User: How can an antibody grip a helical surface where charged arginines crowd in among leucines and aromatic rings? The target is a hemerythrin domain-containing protein from a Deltaproteobacteria bacterium, and the binder is an Fv.

Target: MRPRLLPTPAAAPSPLQALLDCHERIRRFCGGMLLLCEQPDPDDPRVVNTAERVARYLRVGLALHAQDEDESVTPRLLALALPDELLAALATQQDEHVTIEALRCEVVLGLERVVSHHTALPVVSMGHLTPLLLSHIDAEERLIFPHIPRLPQDEQQAILRELLARRQSP

Starting design: VH: EVQLQQSGAELVKPGASVKLSCKASGYTFTHYIMYWVKQRPGQGPEWIGEIDAGTGETKFNEKFKSKATLTVDKSSSTAYIQLSSLTSEDSAVYYCSSVDYLSRGLGGLDYWGQGTTLTVSS VL: DVVMTQTPKFLLVSAGDRVTITCKASQSVSDDVAWYQQKPGQSPKLLIYYAYFRLTGVPDRFTGSGYGTDFTFTISAVQAEDLAVYFCQQESSSPLTFGGGTKLEIK

Structure prediction before any mutation:
């Protein structure tokens, strides 16, 4: 199965749309990890090239997105009068971010070894990270992100400014 | 080593057709998408379209849909672009560029041919 | 189509100068921007993808940044071998579109 290459063009950016765009990027790189698991030949130049691109995204891009949520979105949502379901979803998100961070580091180290030394791909840790990450972002889109438009407009624009600032000096 | 070797320069008359080639080596041809790009002097490149070397499926920039035909020959690992009803506006350098299926959608065009200069002159 | 407006069109600089090239997209392309170098008589060479990731082997004097509509490409200290035309490209939507290019010349 071939992954989709180009997403639908985004409208003028809002913090919600910017976060959804980040999630589409995560889905693309999860597709890359699945392809690596299916054809894990470390001597194949295509596998090495894909491993390098996935490792760079996991090291930098995913970390920036976690900061968007942890430092800009969650603190502002916690200042609202929260339904119990949102509070529970935020708690689960925080727990999953810990697990995702550990797996991210393990996968990055394994993929960097593939690039530098052509070692075996980290298929076990990619196999754990991929479904967790996909279910995690799906839950965020269903349970957390619908509350972002409830924030005052100036708080929404502050989230977007902070997201953009993180990417100016990543 | 991945290489894309394009056919030599062409000088053709208005109204004719021309077929340019791009031969791939150093990888399994059917695992790649071949992109075609037009570049006139002093201008930015224009994406013409793409062909999946494994399936033969194509996708075009609407601007070029009636001008260009994309094909592949799997046995020779060669992609082709045919340009029809040539005018002076078709004078340009034409590049092929490939992206392997595993890297598709993960950013950028990694491999480029050397380009073929097409001159349409009466 | 997304129009990528690239500025400046031409730069004449001295070795060691800092160079900044910008691209503005006619609509948001998130961070789906690539930067290419095209030396005289050569095909384009990918330098940067996703606005800020350097391809392996690209010197660290080349950097990119931006998100949404405003993108910047910087050479921190220009070297003689950097004489080239530089292009941005968006890959957020079809058709893929490129900037008009910036010709960099060194005194």

Advisor: Arginine offers both a charged tip to pair with and a long side chain to lie against, so each site poses a choice. All structures and binding outcomes here are computed, not measured. H: and L: mark the binder's heavy and light chains, target residues have no prefix, and numbering is sequential along each chain.

User: What happens with H:K59L, H:R104V, L:Y50T and L:T56V together?

Advisor: This mutant ranks lower than the start. L:Tyr50 lies against Arg25 and Phe29 and hydrogen-bonds to Arg28, whereas the short threonine holds none of them. L:Val56 lacks threonine's hydroxyl and loses hydrogen bonds to Glu52 and Arg56. The new heavy-chain side chains only graze the target's N-terminal tail. The lost packing is a plausible cause, though it is not isolated.

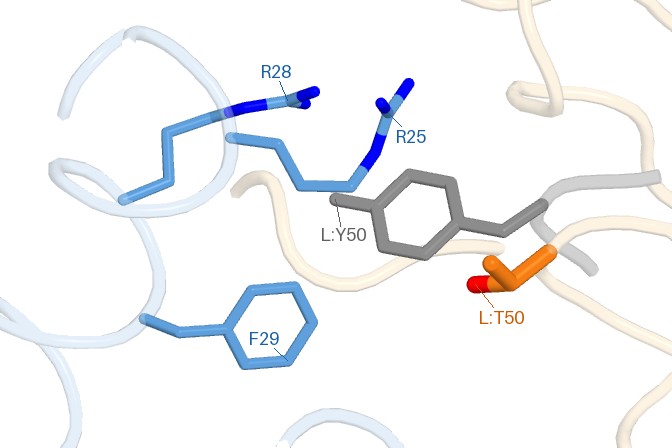
L:Y50T beside Arg25, Arg28 and Phe29, with the old side chain gray, the new one orange and target residues blue. The close-ups each come from a single predicted structure, whose polar contacts are dashed; the text follows the consensus of the predictions, so the two can differ.

User: And H:Y32I alone?

Advisor: Predicted affinity decreases. In CDR-H1, tyrosine rests against Arg46, while isoleucine makes no lasting contact. Yet H:Asp100 gains a salt bridge to that arginine, so the contacts do not fully explain the drop.

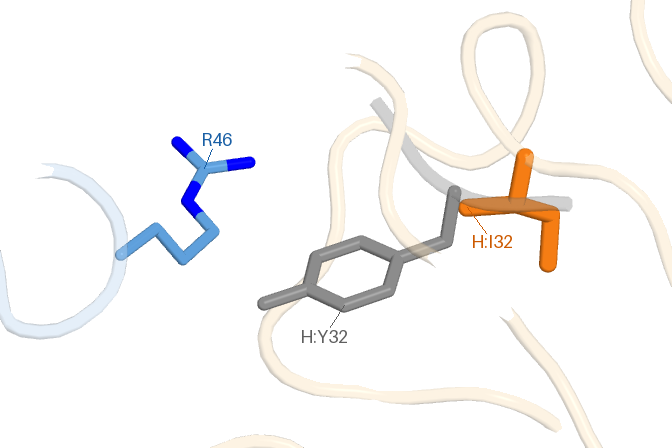
H:Y32I near Arg46.

User: What about H:Y35R, H:L102Y and L:Y52L?

Advisor: The ranking hardly moves. In CDR-H3, H:Tyr102 keeps leucine's contacts with Leu35 and Arg46, gives up Val47 and Thr50, and hydrogen-bonds to Gln39. L:Leu52 keeps Arg167 but loses Leu64 and Pro170. Heavy position 35 stays out of contact. Gains and losses may cancel.

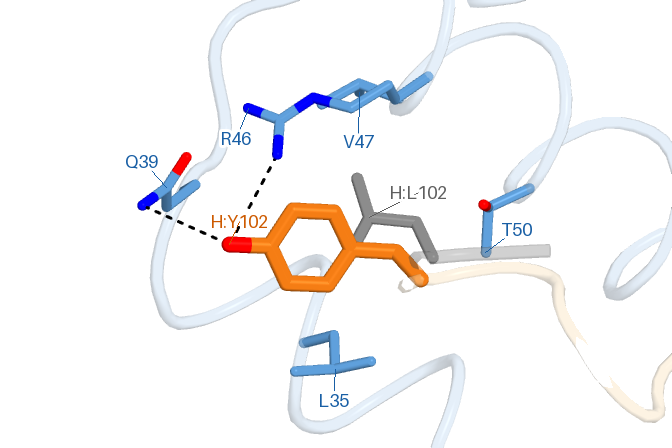
H:L102Y among Leu35, Gln39, Arg46, Val47 and Thr50.

User: How do H:Y32F, H:Y101A, L:Y50L and L:S93I fare?

Advisor: Predicted affinity is about unchanged. Unlike threonine, L:Leu50 still covers Arg25 and Phe29, suggesting that hydrophobic bulk matters more here than the hydrogen bond to Arg28. H:Phe32 loses Arg46, so that contact is apparently not always needed. H:Ala101 gives up only a faint touch on Leu35, and L:Ile93 makes no contact.

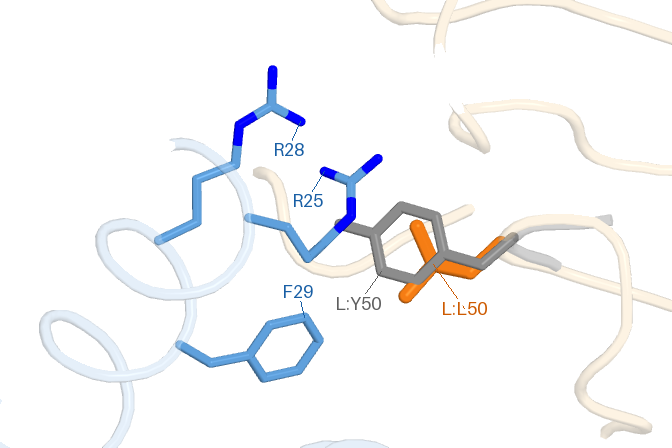
L:Y50L beside Arg25, Arg28 and Phe29.

User: What comes of H:D100N, H:G107L, L:Y49I and L:E91A?

Advisor: The mutant is a poorer predicted binder. H:Gly107 hydrogen-bonds to Arg53 through its backbone, but leucine merely leans on that residue. The loop may need glycine's flexibility to make the bond. H:Asn100 and L:Ile49 keep their packing on Arg46 and Arg53 respectively, and light position 91 has no contact either way. No single mutation can be blamed.

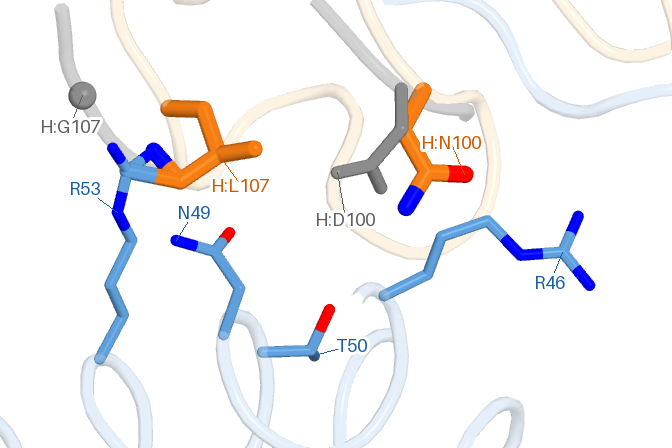
H:D100N and H:G107L with Arg46, Asn49, Thr50 and Arg53.

User: What does L:D31F do?

Advisor: Predicted affinity increases, making this the best design so far. In CDR-L1, aspartate's salt bridge to Arg25 gives way to a ring lying against Cys22 and Arg167. The framework residue L:Tyr67 also gains contacts with Pro13 and Asp21. Covering nonpolar surface probably repays the lost ion pair, which must compete with water.

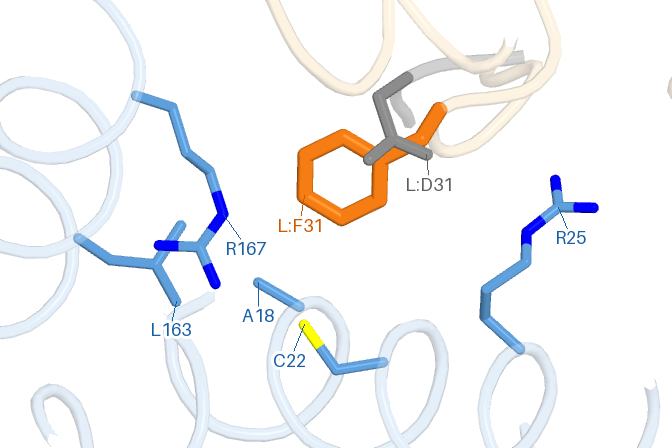
L:D31F among Ala18, Cys22, Arg25, Leu163 and Arg167.

User: On that design, what about H:G107S, L:S30L and L:Y52F?

Advisor: The mutant ranks far lower. H:Ser107 still hydrogen-bonds to Arg53, though no longer through the backbone. L:Leu30 stays against Asp21, and L:Phe52 against Leu64 and Arg167. Elsewhere, CDR-H3 loses hydrogen bonds to Asn49 and Thr50, and L:Phe31 leaves Cys22. The loops may be displaced, but the local changes hardly explain so large a fall.

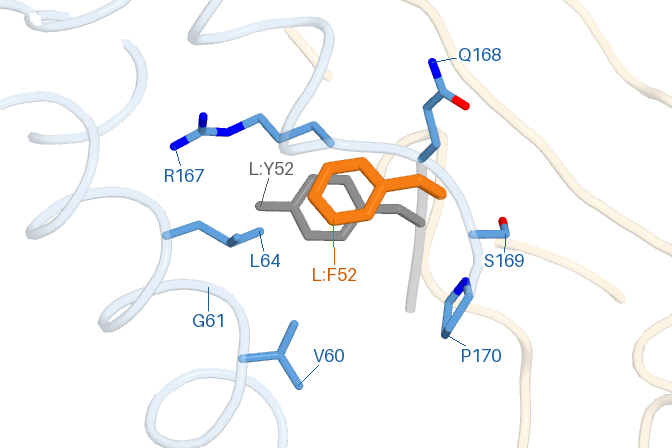
L:Y52F near Val60, Gly61, Leu64 and Arg167.

User: And H:Y32L, L:F31E, L:L55E and L:S94Y?

Advisor: Predicted affinity decreases sharply, despite new salt bridges from L:Glu31 to Arg25 and Arg167 and from L:Glu55 to Arg53. The ring's contact with Cys22 is gone, H:Leu32 loses Arg46, and L:Tyr94 makes no contact. This fits a preference for a ring over an acid at light position 31, although the other mutations may contribute.

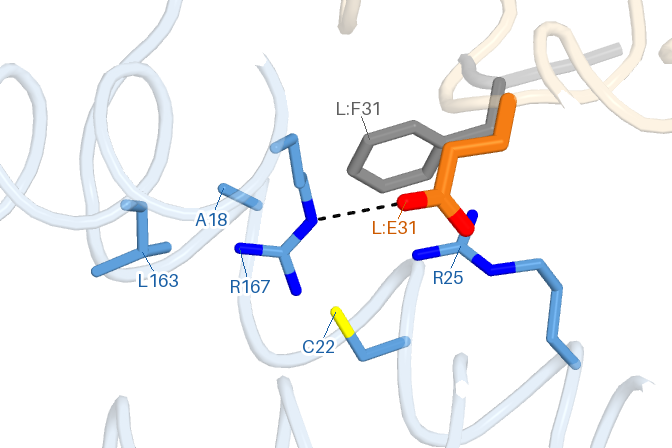
L:F31E among Ala18, Cys22, Arg25, Leu163 and Arg167.

User: How about H:V99I, H:G105D, H:L109I and L:L55Q?

Advisor: The combination is expected to help and becomes the best design so far. Neither isoleucine contacts the target. H:Asp105 only brushes Arg28, and L:Gln55 only brushes Arg53 and Arg56, much like the residues they replace. H:Leu102 gains packing against Thr50 while H:Ser103 loses a backbone hydrogen bond to it. The contacts leave the gain largely unexplained.

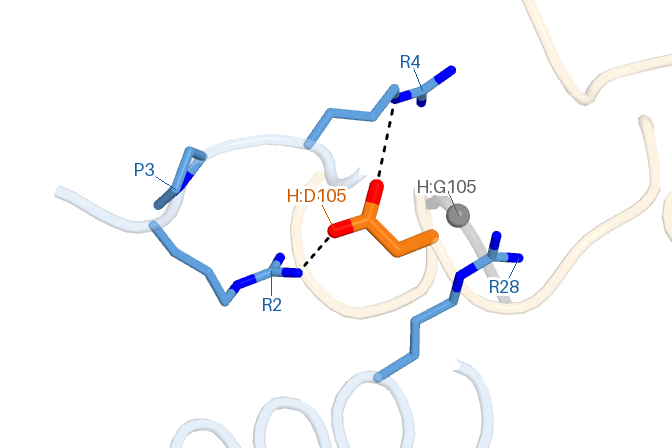
H:G105D with Arg2, Pro3, Arg4 and Arg28.

User: With those carried forward, what does H:R104L do?

Advisor: It ranks about the same. The CDR-H3 arginine has no stable partner, while leucine meets Pro3 in the target's tail. That gain may be offset by losses elsewhere, including the hydrogen bond from H:Asp100 to Asn49.

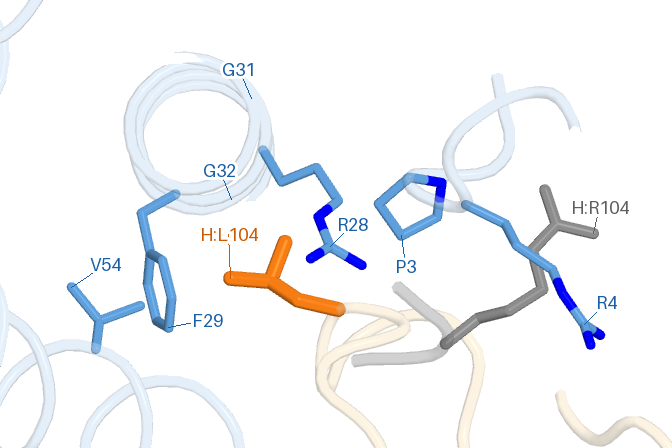
H:R104L with Pro3, Arg4, Arg28 and Phe29.

User: What about L:S94Y by itself?

Advisor: Predicted affinity holds steady. Serine in CDR-L3 makes no contact, whereas tyrosine reaches Arg4. The tail may be too mobile for this contact to count for much.

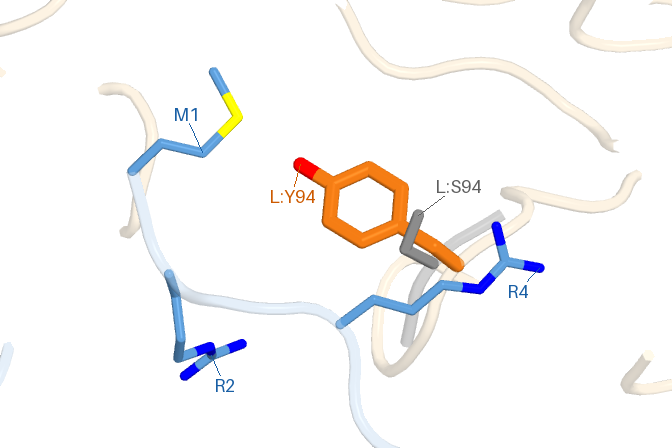
L:S94Y near Met1, Arg2 and Arg4.

User: And L:Q27W?

Advisor: The mutant ranks level with the best design so far. Neither side chain at this CDR-L1 position engages the target, so the large ring presumably has nothing to cover.

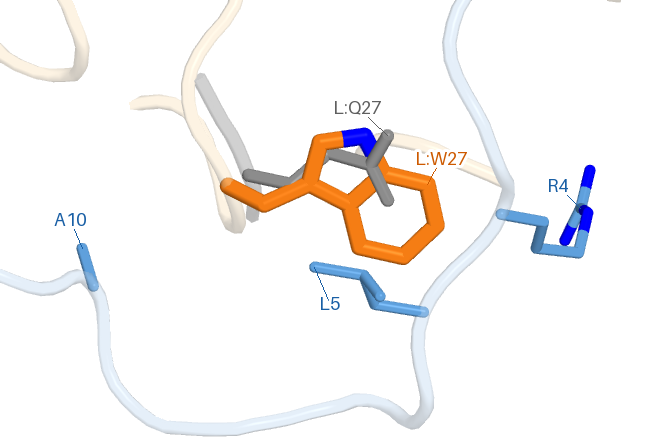
L:Q27W with Arg4, Leu5 and Ala10.

User: What happens with L:Y52R?

Advisor: It is a much poorer predicted binder. In CDR-L2, tyrosine lies against Arg25 and Arg167 and hydrogen-bonds to Arg25. Arginine gives this up for a hydrogen bond to the Ser169 backbone. Lost packing and a positive charge near the target's arginines are likely reasons.

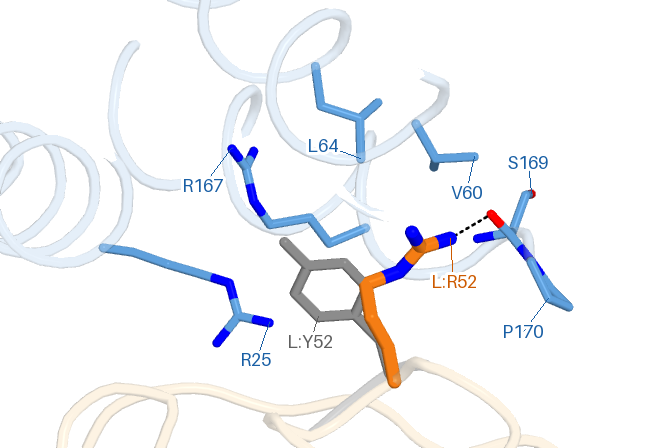
L:Y52R among Arg25, Leu64, Arg167 and Ser169.

User: How do H:D100L, H:D105Y and L:Y49L fare?

Advisor: The mutant ranks higher and is now the best design so far. H:Leu100 still rests on Arg46 and now bonds to Asn49 through its backbone. H:Tyr105 lies against Arg28, which aspartate only grazed, while L:Leu49 remains at the fringe of Arg53. The binder also shifts, bringing H:Tyr27 onto Asp44 and Pro45 as H:Tyr32 leaves Arg46. Better packing may be responsible, but no one mutation can take the credit.

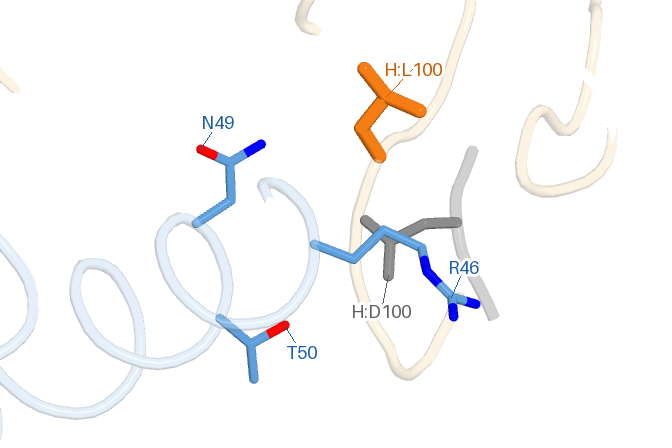
H:D100L beside Arg46, Asn49 and Thr50.

User: From there, what about H:G107R, L:Y50D and L:F53Y?

Advisor: These mutations together are expected to hurt. H:Arg107 loses the backbone hydrogen bond to Arg53 and puts a like charge near Arg28. L:Asp50 forms a salt bridge with Arg25 but abandons Phe29. L:Tyr53 keeps Arg56 and trades Tyr57 for Val60 and Gly61. Repulsion and lost hydrophobic contact could both contribute.

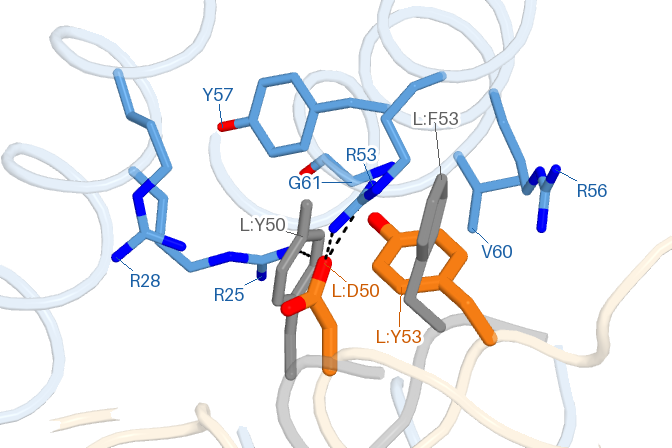
L:F53Y and L:Y50D with Arg25, Arg56, Tyr57, Val60 and Gly61.

User: And L:T56N?

Advisor: Predicted affinity is much the same. Threonine in CDR-L2 hydrogen-bonds to Glu52 and Arg56, while asparagine only skims them. Those bonds apparently add little, perhaps because water can replace them.

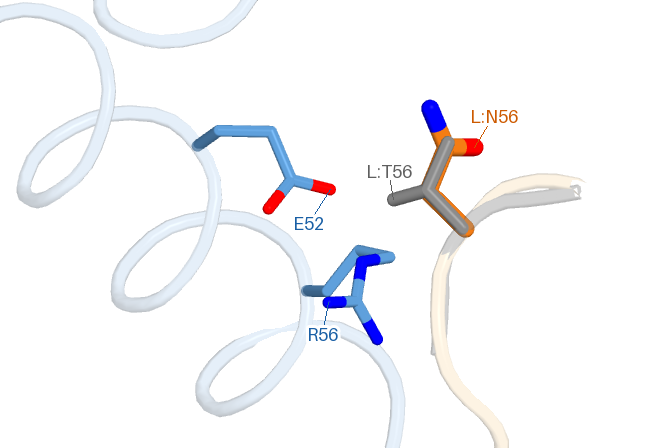
L:T56N beside Glu52 and Arg56.

User: Which design comes out best overall, and what does this target want?

Advisor: The best design carries H:V99I, H:D100L, H:G105Y (by way of aspartate), H:L109I, L:D31F, L:Y49L and L:L55Q. It is a far better predicted binder than the start, and its interface is modelled with confidence.

Final design: VH: EVQLQQSGAELVKPGASVKLSCKASGYTFTHYIMYWVKQRPGQGPEWIGEIDAGTGETKFNEKFKSKATLTVDKSSSTAYIQLSSLTSEDSAVYYCSSILYLSRYLGGIDYWGQGTTLTVSS VL: DVVMTQTPKFLLVSAGDRVTITCKASQSVSFDVAWYQQKPGQSPKLLILYAYFRQTGVPDRFTGSGYGTDFTFTISAVQAEDLAVYFCQQESSSPLTFGGGTKLEIK

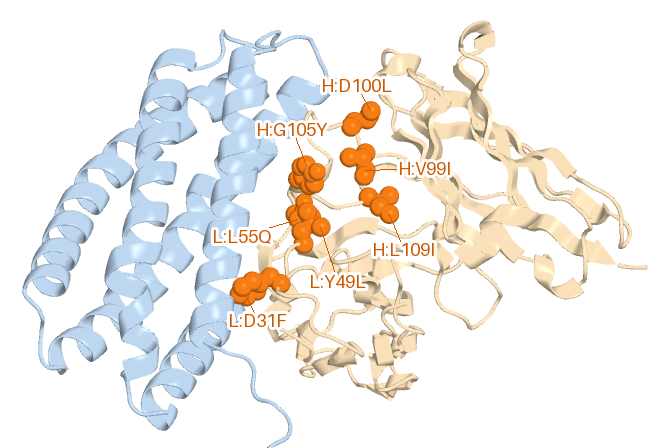
The whole final complex, with the target pale blue, the binder pale orange and side chains that differ from the start as orange spheres.

The predictions favor hydrophobic and aromatic side chains laid across this arginine-rich face. The clearest case is L:Phe31, which finally sits against Ala18, Asp21, Cys22 and Leu163. Light position 50 suits tyrosine or leucine over Arg25 and Phe29, and position 52 suits tyrosine against Leu64 and Arg167, with leucine apparently tolerated. L:Phe53 covers Arg56 and Tyr57, and L:Tyr67 lies along Gln17, Ala18 and Asp21.

In the heavy chain, H:Tyr27, H:His31 and H:Leu100 surround Arg46, H:Leu102 covers Leu35, Leu36 and Val47, and H:Tyr105 rests on Arg28. Glycine is favored at position 107, where the backbone bonds to Arg53, although every replacement comes with other mutations. Salt bridges persist from L:Asp32 to Arg25 and from H:Asp110 to Arg53.

The predictions argue against arginine at light position 52 and isoleucine at heavy position 32, and more tentatively against trading packing for salt bridges at light positions 31 and 50. Adding bulk toward the target's N-terminal tail brings no expected gain.